Reading an antibody interface on an acyl carrier protein

The target is an acyl carrier protein from Saccharopolyspora, or possibly one domain of it: MTEAIPREIDARLAEFVRSQWRDDSTLVEVGIDSLTAVRIVVGLLPDDDAEIDAARLGGIRTVGQFRQWLRDLLSEQAGVAR

The starting binder is an antibody Fv: VH: QVQLQHSGGGLEQPGGSLRISCAASGFTYDNFIDSWVRQAPGKGLQWVSTIFPSDGSTHYADSVRGRFTVSRDTSKNMVYLQMNSLRVEDTALYYCVKQKHYLFFWGQGTLVTVSS VL: DIQMTQSPATLSVSPGETVTLSCRASQSVEEYLAWYRHKAGQAPMILVSGASNRASGAPARFSGSGYGTEFTLTITSLQSEDFAVYYCLQFANDFATFGQGTKVEVK

Co-folded model of the target and the binder:
């Protein structure tokens, strides 16, 4: 069965990516540029005031890397150390 | 600050029905996983029901499945628990809980008492 | 449903002691495990989420560890407010479940 947190992350991605993707799909292939990535993140954050370091996106190329980066960010935003 | 305010608790007879509510404020995006948690007298915490924001899917503890219905009205920032066919063992303090990923926000609870 | 089993059921200790509480899952919950402290008359207070990460606002004396099926909460130098019931919560799948609780009481 689908895990709760990954399901909600993937539902957010599906709002912006209409094609099927895999973890090895590139962000370019699925149409996720810097602006789109920020929009995806804003809907996942616990509040409006959370700071987003868009510079860290520069090293992310695949959807799988982006999904993991999102999980890491959400842990940090909760005040949770990894 | 996420604020959760309960209403609708009270006394009911076995076989009766009751609807409890949770009003939420202090957020911009209402994309929380919404749950009801209860604690019966002298017992531990029990996760009762959940509704997911992504697809509206619901899940229930076996003890309440078919009798309780969780629902949301996102236009009013309300979460509801419709409790039908009430039993004495449903007597508990009921909490609404909003979850966003690893974070959980709790109301202070409302008491539901089911007795003859 | 995923069964969560806590041990011990009750722990009698003195203020200032260090204690370790255990939680076992019937199947893997990965890191989707939280610890709560619950005092009567109050909403439960989250201490740890994501198995090992102390929640914002939780005192530094609380630390969690584990992954998969085996988890622990360590409380160093117990304070008076720490005499309470502690619950682990799995939130890995569509339906979260609590352990039955560990009561920490003054010796």
């Amino acid at each position: 069965m689908t895990e709760a947190i990954p399901r909600e992350i993937d539902a957010r991605l599906a709002e912006f990516v209409r094609s099927q993707w895999r973890d090895d799909s590139t962000l370019v292939e699925v149409g996720i540029d810097s602006l789109t990535a920020v929009r995806i993140v804003v809907g996942l954050l616990p509040d409006d005031d959370a700071e987003i370091d868009a510079a860290r996106l520069g090293g992310i190329r695949t959807v799988g890397q982006f999904r993991q980066w999102l999980r890491d960010l959400l842990s940090e935003q909760a005040g949770v150390a990894r | 600050q996420v604020q959760l305010q309960h209403s609708g608790g009270g006394l009911e007879q076995p076989g009766g029905s009751l609807r409890i509510s949770c009003a939420a404020s202090g957020f911009t995006y209402d994309n929380f996983i919404d749950s009801w948690v209860r604690q019966a007298p002298g017992k531990g915490l029990q996760w009762v029901s959940t509704i997911f924001p992504s697809d509206g899917s619901t899940h229930y503890a076996d003890s309440v499945r078919g009798r309780f219905t969780v629902s949301r009205d996102t236009s009013k920032n309300m979460v509801y628990l419709q409790m039908n066919s009430l039993r004495v063992e449903d007597t508990a303090l009921y909490y609404c809980v909003k979850q966003k990923h690893y974070l959980f926000f709790w109301g202070q609870g409302t008491l539901v008492t089911v007795s003859s | 449903d995923i069964q969560m089993t806590q041990s011990p059921a009750t722990l009698s200790v003195s203020p200032g002691e260090t204690v370790t509480l255990s939680c076992r899952a019937s199947q893997s919950v990965e890191e989707y495990l939280a610890w709560y402290r619950h005092k009567a008359g109050q909403a439960p207070m989250i201490l740890v989420s994501g198995a090992s990460n102390r929640a914002s606002g939780a005192p530094a004396r609380f630390s969690g560890s584990g992954y998969g099926t085996e988890f622990t909460l360590t409380i160093t130098s117990l304070q008076s407010e720490d005499f309470a019931v502690y619950y682990c919560l799995q939130f890995a799948n569509d339906f979260a479940t609590f352990g039955q609780g560990t009561k920490v009481e003054v010796k």

The site brings together the target's first helix, from Ala4 to Ala11, a helix end and loop from Gly43 to Asp47, and a late helix from Arg71 to Gly79. It offers hydrophobic side chains such as Ile5, Leu44 and Leu74, bordered by the charges of Arg7, Glu8 and Arg71. Binder residues carry H: or L: for the heavy or light chain, target residues have no prefix, and numbering runs sequentially along each chain. All structures and binding effects here are computed, and however plausible, none is measured.

Does the H:Y29F/H:K100R variant bind more or less avidly than the starting design, our first running best? Less avidly, by prediction. H:Tyr29 rests against Val42, and H:Lys100 hydrogen-bonds to the backbone of Leu45. The substitutions remove a hydroxyl and enlarge a positive group. Both look mild, but the variant has no reliable pose, so contacts cannot explain the loss.

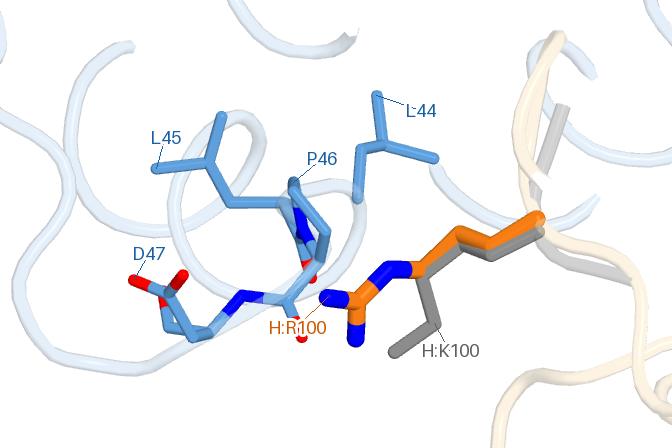
H:K100R overlaid on the earlier pose near Leu44 to Asp47, with the old side chain gray, the new one orange and the target blue. In every panel, a dashed line is a polar contact in that particular model; the discussion ignores those that don't recur across predictions.

How would H:H101Q/H:L103D change the interaction? It is predicted to weaken it. In the running best, H:His101 lies against Ile5, Leu44 and Leu74 and hydrogen-bonds to the Leu44 backbone, while H:Leu103 meets Pro46 and Ala78. No dependable pose emerges, but a flexible amide and a carboxylate are plausibly poor partners for these nonpolar surfaces.

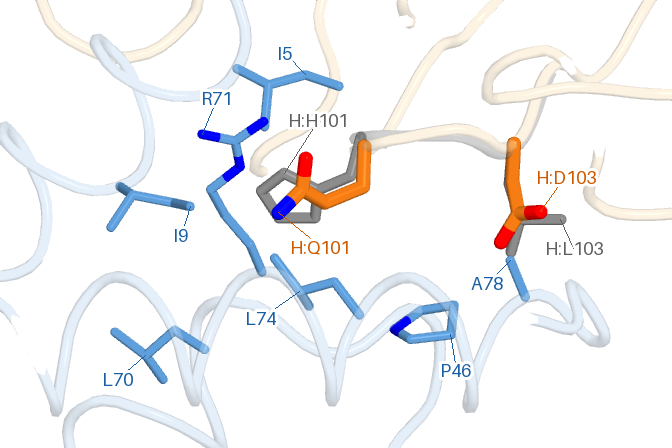
H:H101Q/H:L103D overlaid on the earlier pose near Ile5, Pro46, Leu74 and Ala78.

Could H:K100R/L:Y32F give a tighter hold? No, the predicted hold stays similar. The arginine only grazes Gly43 to Leu45, losing the lysine's backbone bond. L:Phe32 gives up the tyrosine's hydrogen bond to Arg71 but lies against Ile5, Pro6 and Arg71. The pose shifts: H:His101 picks up Glu8 and L:Asn53 reaches Ser75, while H:Pro53 and H:Ser54 release Glu8 and H:Asn31 releases Gly43. Gains and losses seem to cancel, and the starting design remains the running best.

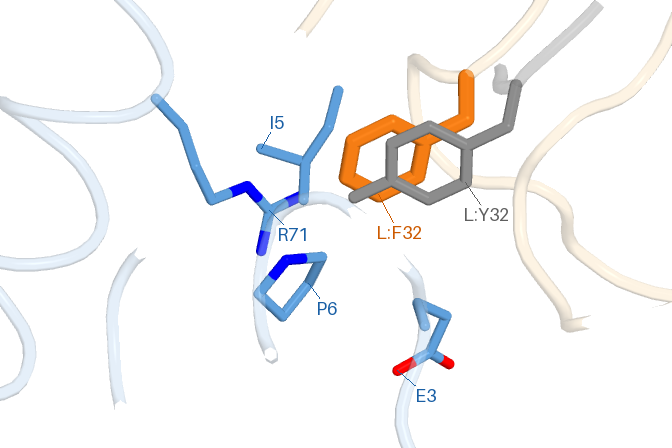
L:Y32F with Ile5, Pro6 and Arg71.

What should we expect from H:I33V/H:P53R? Probably diminished binding. Both original residues press against Glu8. An arginine might seem a natural partner for that glutamate, but replacing proline also frees the loop backbone, and valine shortens the other contact. With the variant's placement uncertain, these remain possible reasons only.

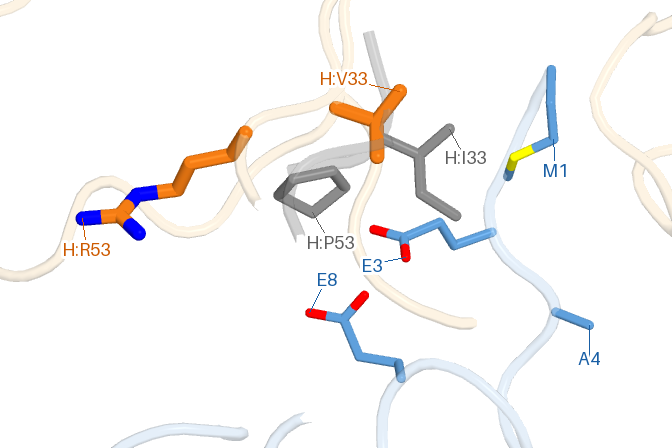
H:I33V/H:P53R with Glu3, Ala4 and Glu8.

Is H:N31G/H:K100T likely to gain or lose affinity? The prediction is a loss. H:Asn31 and H:Lys100 hydrogen-bond to the target backbone at Gly43 and Leu45, respectively. Glycine has no side chain to offer, and threonine is much shorter than lysine. The model cannot place the variant securely, though lost reach toward this backbone is a reasonable guess.

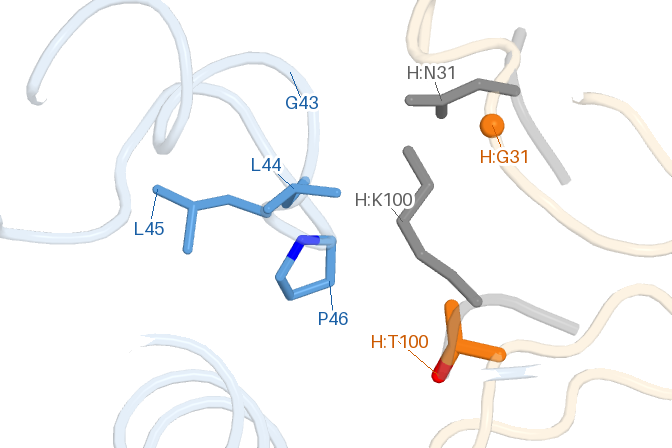
H:N31G/H:K100T overlaid on the earlier pose near Gly43 to Pro46.

Would H:D55W/H:L103V bind more or less avidly than the running best? Less avidly, the calculation suggests. H:Asp55 forms a salt bridge with Arg7, which neutral, bulky tryptophan cannot reproduce. Valine offers less reach than H:Leu103 toward Pro46 and Ala78. Either could matter, and there is no trustworthy pose to decide between them.

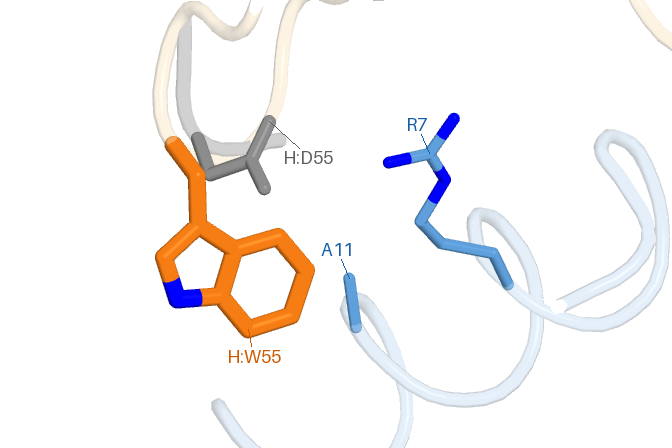
H:D55W overlaid on the earlier pose near Arg7 and Ala11.

What would H:Y29I/L:Y32K do to the interaction? It is expected to weaken it. The variant loses the aromatic ring of H:Tyr29 at Val42 and that of L:Tyr32, which covers Ile5 and hydrogen-bonds to Arg71. Its binding mode is unresolved, but lysine would plausibly set a positive charge beside both a hydrophobic residue and another positive charge.

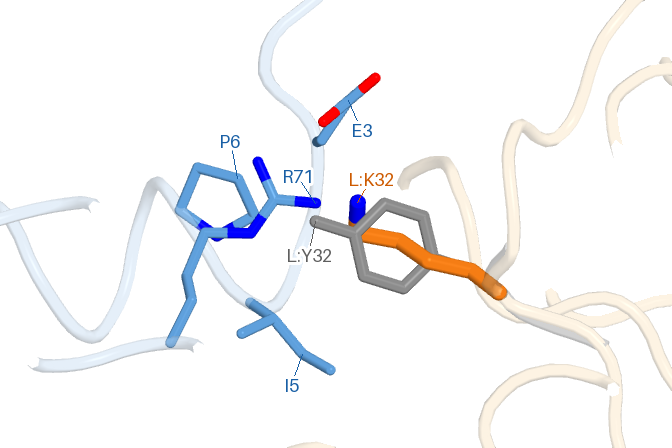
L:Y32K overlaid on the earlier pose near Ile5, Pro6 and Arg71.

Could H:K100R/H:H101F tighten the hold? Yes, the predicted hold is far tighter. H:Phe101 keeps the histidine's contacts with Ile5, Leu44 and Leu74 and extends to Glu8 and Ile9. It lacks the histidine's hydrogen bond to the Leu44 backbone, but H:Arg100 now bonds to the backbone of both Gly43 and Leu44, in place of the lysine's link to Leu45. Elsewhere, H:Asn31 lets go of Gly43 and H:Tyr102 leaves Ile5.

The two appear to divide the work, with a nonpolar ring filling the hydrophobic patch and arginine serving the carbonyls at the helix end. Arginine brings no gain in its earlier pairings, which points toward phenylalanine or the combination, but neither is tested alone. Both carry forward in the new running best.

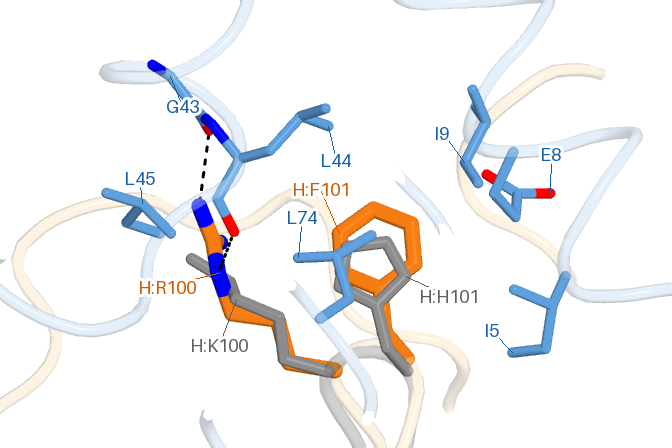
H:K100R/H:H101F with Ile5, Glu8, Ile9, Gly43, Leu44 and Leu74.

What is the expected outcome of L:N53H/L:D94H? Probably greatly diminished binding. In the running best, L:Asn53 hydrogen-bonds to the side chain and backbone of Ser75, and L:Asp94 forms a salt bridge with Arg7. Histidine changes the shape of one partner and removes the negative charge of the other. No firm pose results, so disruption of these polar anchors is an inference.

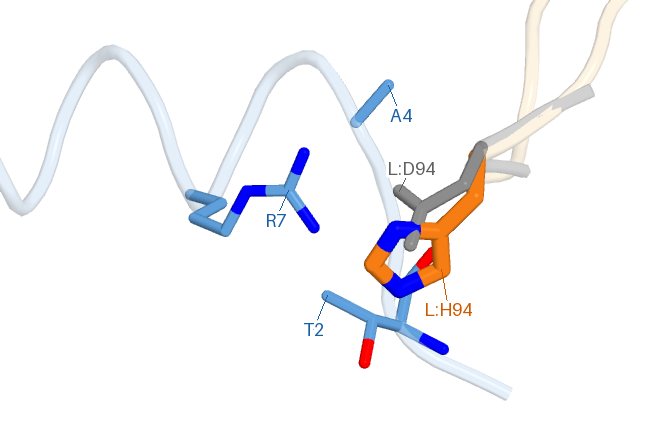
L:D94H overlaid on the earlier pose near Thr2, Ala4 and Arg7.

Will H:F52I/H:Y102I gain or lose affinity? It is predicted to lose a great deal. H:Phe52 lies against Ala4 and Arg7, and H:Tyr102 against Leu74 and Ser75. Isoleucine is hydrophobic, but its branched shape may not replace a broad, flat ring on a helix surface. The modelled complex is too uncertain to confirm this.

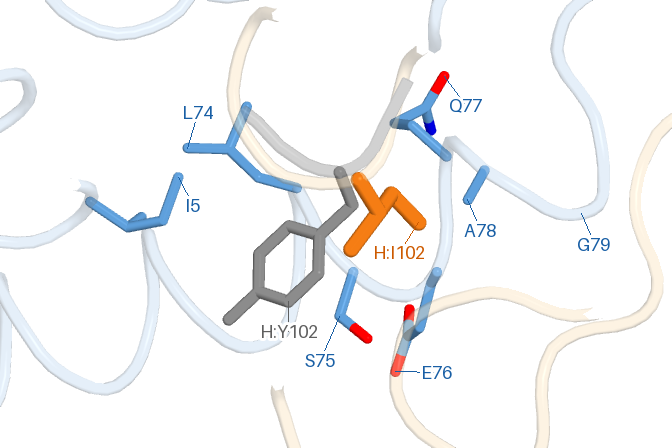
H:Y102I overlaid on the earlier pose near Ile5, Leu74 and Ser75.

Does L:Q27A/L:F91V bind more or less avidly than the running best? Much less avidly, by prediction. L:Gln27 only brushes Met1, whereas L:Phe91 sits against Ile5 at the heart of the site. Shrinking that ring to valine is the more obvious suspect, although the substitutions come together and yield no convincing pose.

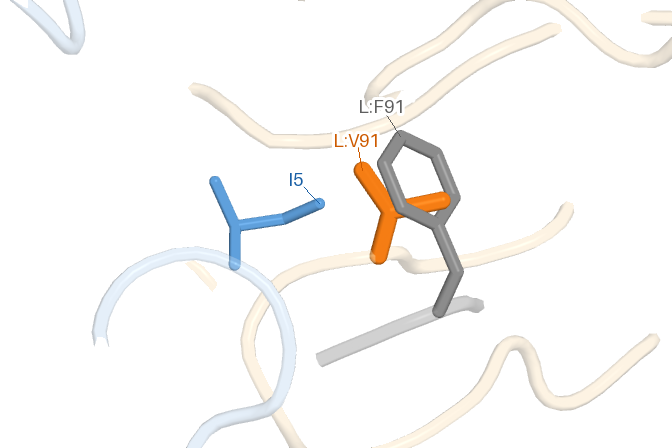
L:F91V overlaid on the earlier pose near Ile5.

How would H:F52N/H:R100F affect the interaction? It is predicted to weaken it sharply. Asparagine replaces the ring against Ala4 and Arg7 with a small polar group. A phenylalanine side chain cannot donate the hydrogen bonds that H:Arg100 makes to Gly43 and Leu44. Both may be mismatches, though the new contacts cannot be established.

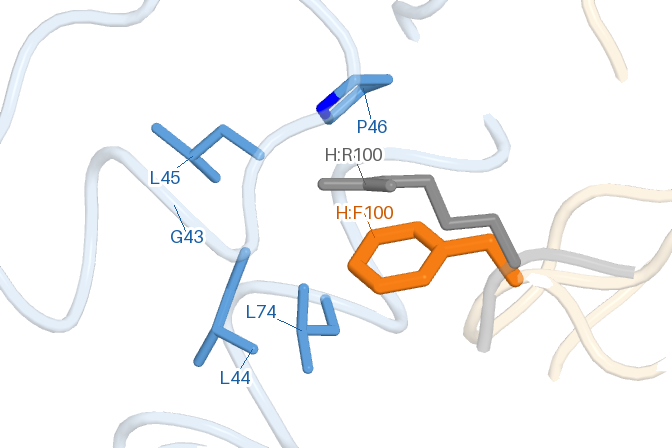
H:R100F overlaid on the earlier pose near Gly43 to Pro46.

Could H:F52L/H:Y102H give a tighter hold? No, the computed hold is far looser. Leucine keeps hydrophobic character where H:Phe52 meets Ala4 and Arg7, and histidine keeps a ring where H:Tyr102 meets Leu74 and Ser75. Even so, no pose is well supported. Both replacements are smaller, so the extent of these aromatic faces may matter.

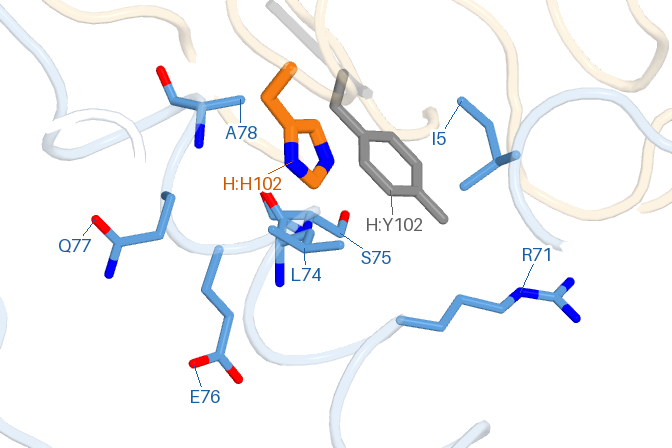
H:Y102H overlaid on the earlier pose near Arg71, Leu74 and Ser75.

What do we expect from H:L103I/L:Y32F? Probably improved binding. H:Leu103 touches Pro46, Ala78 and Ala81, while isoleucine settles against Gln77 and Ala78. L:Phe32 loses the hydrogen bond to Arg71, keeps its packing with Ile5 and Arg71, and adds Pro6. H:Phe52 also slips off Arg7. A closer nonpolar fit may outweigh these losses, but L:Y32F also appears in the earlier neutral variant, and neither substitution can take sole credit. Both join the running best.

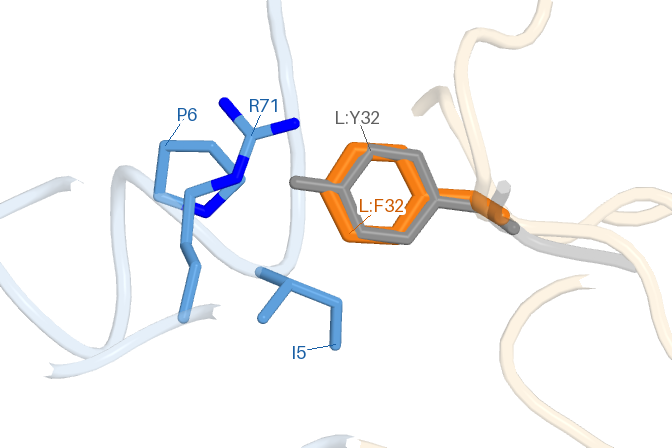
L:Y32F with Ile5, Pro6 and Arg71.

Is H:I33W/H:Y102V likely to gain or lose affinity? A large loss is predicted. H:Ile33 now makes only glancing contact with Ile5 and Glu8, yet that need not mean there is room for tryptophan. Valine removes the ring that meets Leu74 and Ser75. Crowding and lost packing are both conceivable, with no reliable pose to separate them.

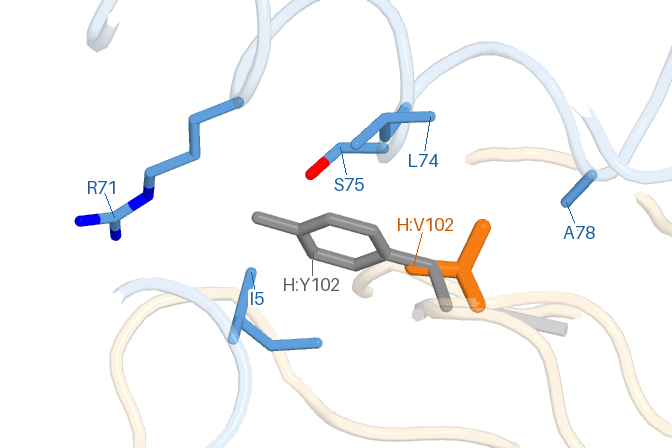
H:Y102V with Ile5, Leu74 and Ser75.

Would H:Y102W/L:S56V bind more or less avidly than the running best? Less avidly, according to the model. Tryptophan keeps Leu74 and Ser75 and adds Ile5 and Arg71. However, L:Ser56 has a backbone hydrogen bond with Ala78 and packs against Ala81, whereas valine merely skims Ala78 to Val80. H:Phe52 gains Glu8, and L:Arg54 gains a backbone bond with Val80. The contacts do not clearly explain the loss, which could come from the loosened grip at L:Val56 or an imperfect fit of the larger ring.

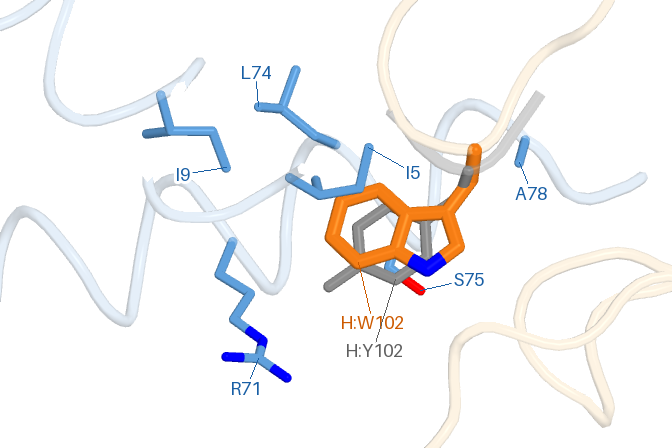
H:Y102W with Ile5, Arg71, Leu74 and Ser75.

The best design overall carries H:K100R/H:H101F/H:L103I/L:Y32F. It is predicted to bind far better than the start, with moderate confidence in its modelled interface.

Its sequence is: VH: QVQLQHSGGGLEQPGGSLRISCAASGFTYDNFIDSWVRQAPGKGLQWVSTIFPSDGSTHYADSVRGRFTVSRDTSKNMVYLQMNSLRVEDTALYYCVKQRFYIFFWGQGTLVTVSS VL: DIQMTQSPATLSVSPGETVTLSCRASQSVEEFLAWYRHKAGQAPMILVSGASNRASGAPARFSGSGYGTEFTLTITSLQSEDFAVYYCLQFANDFATFGQGTKVEVK

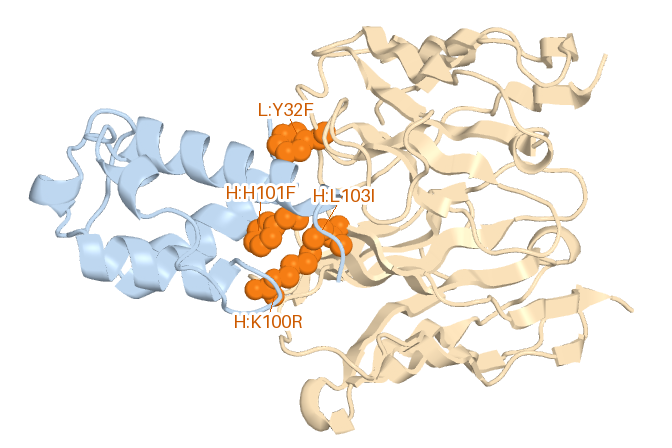
The final complex, with the target pale blue, the binder pale orange and the substituted side chains as orange spheres.

So what does this target want from a binder? The predictions favor aromatic cover for its hydrophobic center: H:Phe101 against Ile5, Ile9, Leu44 and Leu74, with L:Phe32 and L:Phe91 also around Ile5. Beside that center they favor H:Arg100, a long hydrogen-bond donor for the Gly43 and Leu44 backbone, and nonpolar H:Ile103 at Gln77 and Ala78. They also favor keeping the rings of H:Phe52 at Ala4 and H:Tyr102 at Leu74 and Ser75, since every variant replacing either fares worse.

Around the rim, the favored design pairs L:Asp94 with Arg7 and L:Glu30 and L:Glu31 with Arg71, while small polar residues serve Glu8 through H:Ser54, Ser75 through L:Asn53, and the Ala78 backbone through L:Ser56. The predictions argue against shrinking the aromatic faces, placing charges on nonpolar patches, removing the acidic partners of Arg7, or assuming that a bigger ring fits better. Because the substitutions all come in pairs, these preferences are firmer for the combinations than for any single position.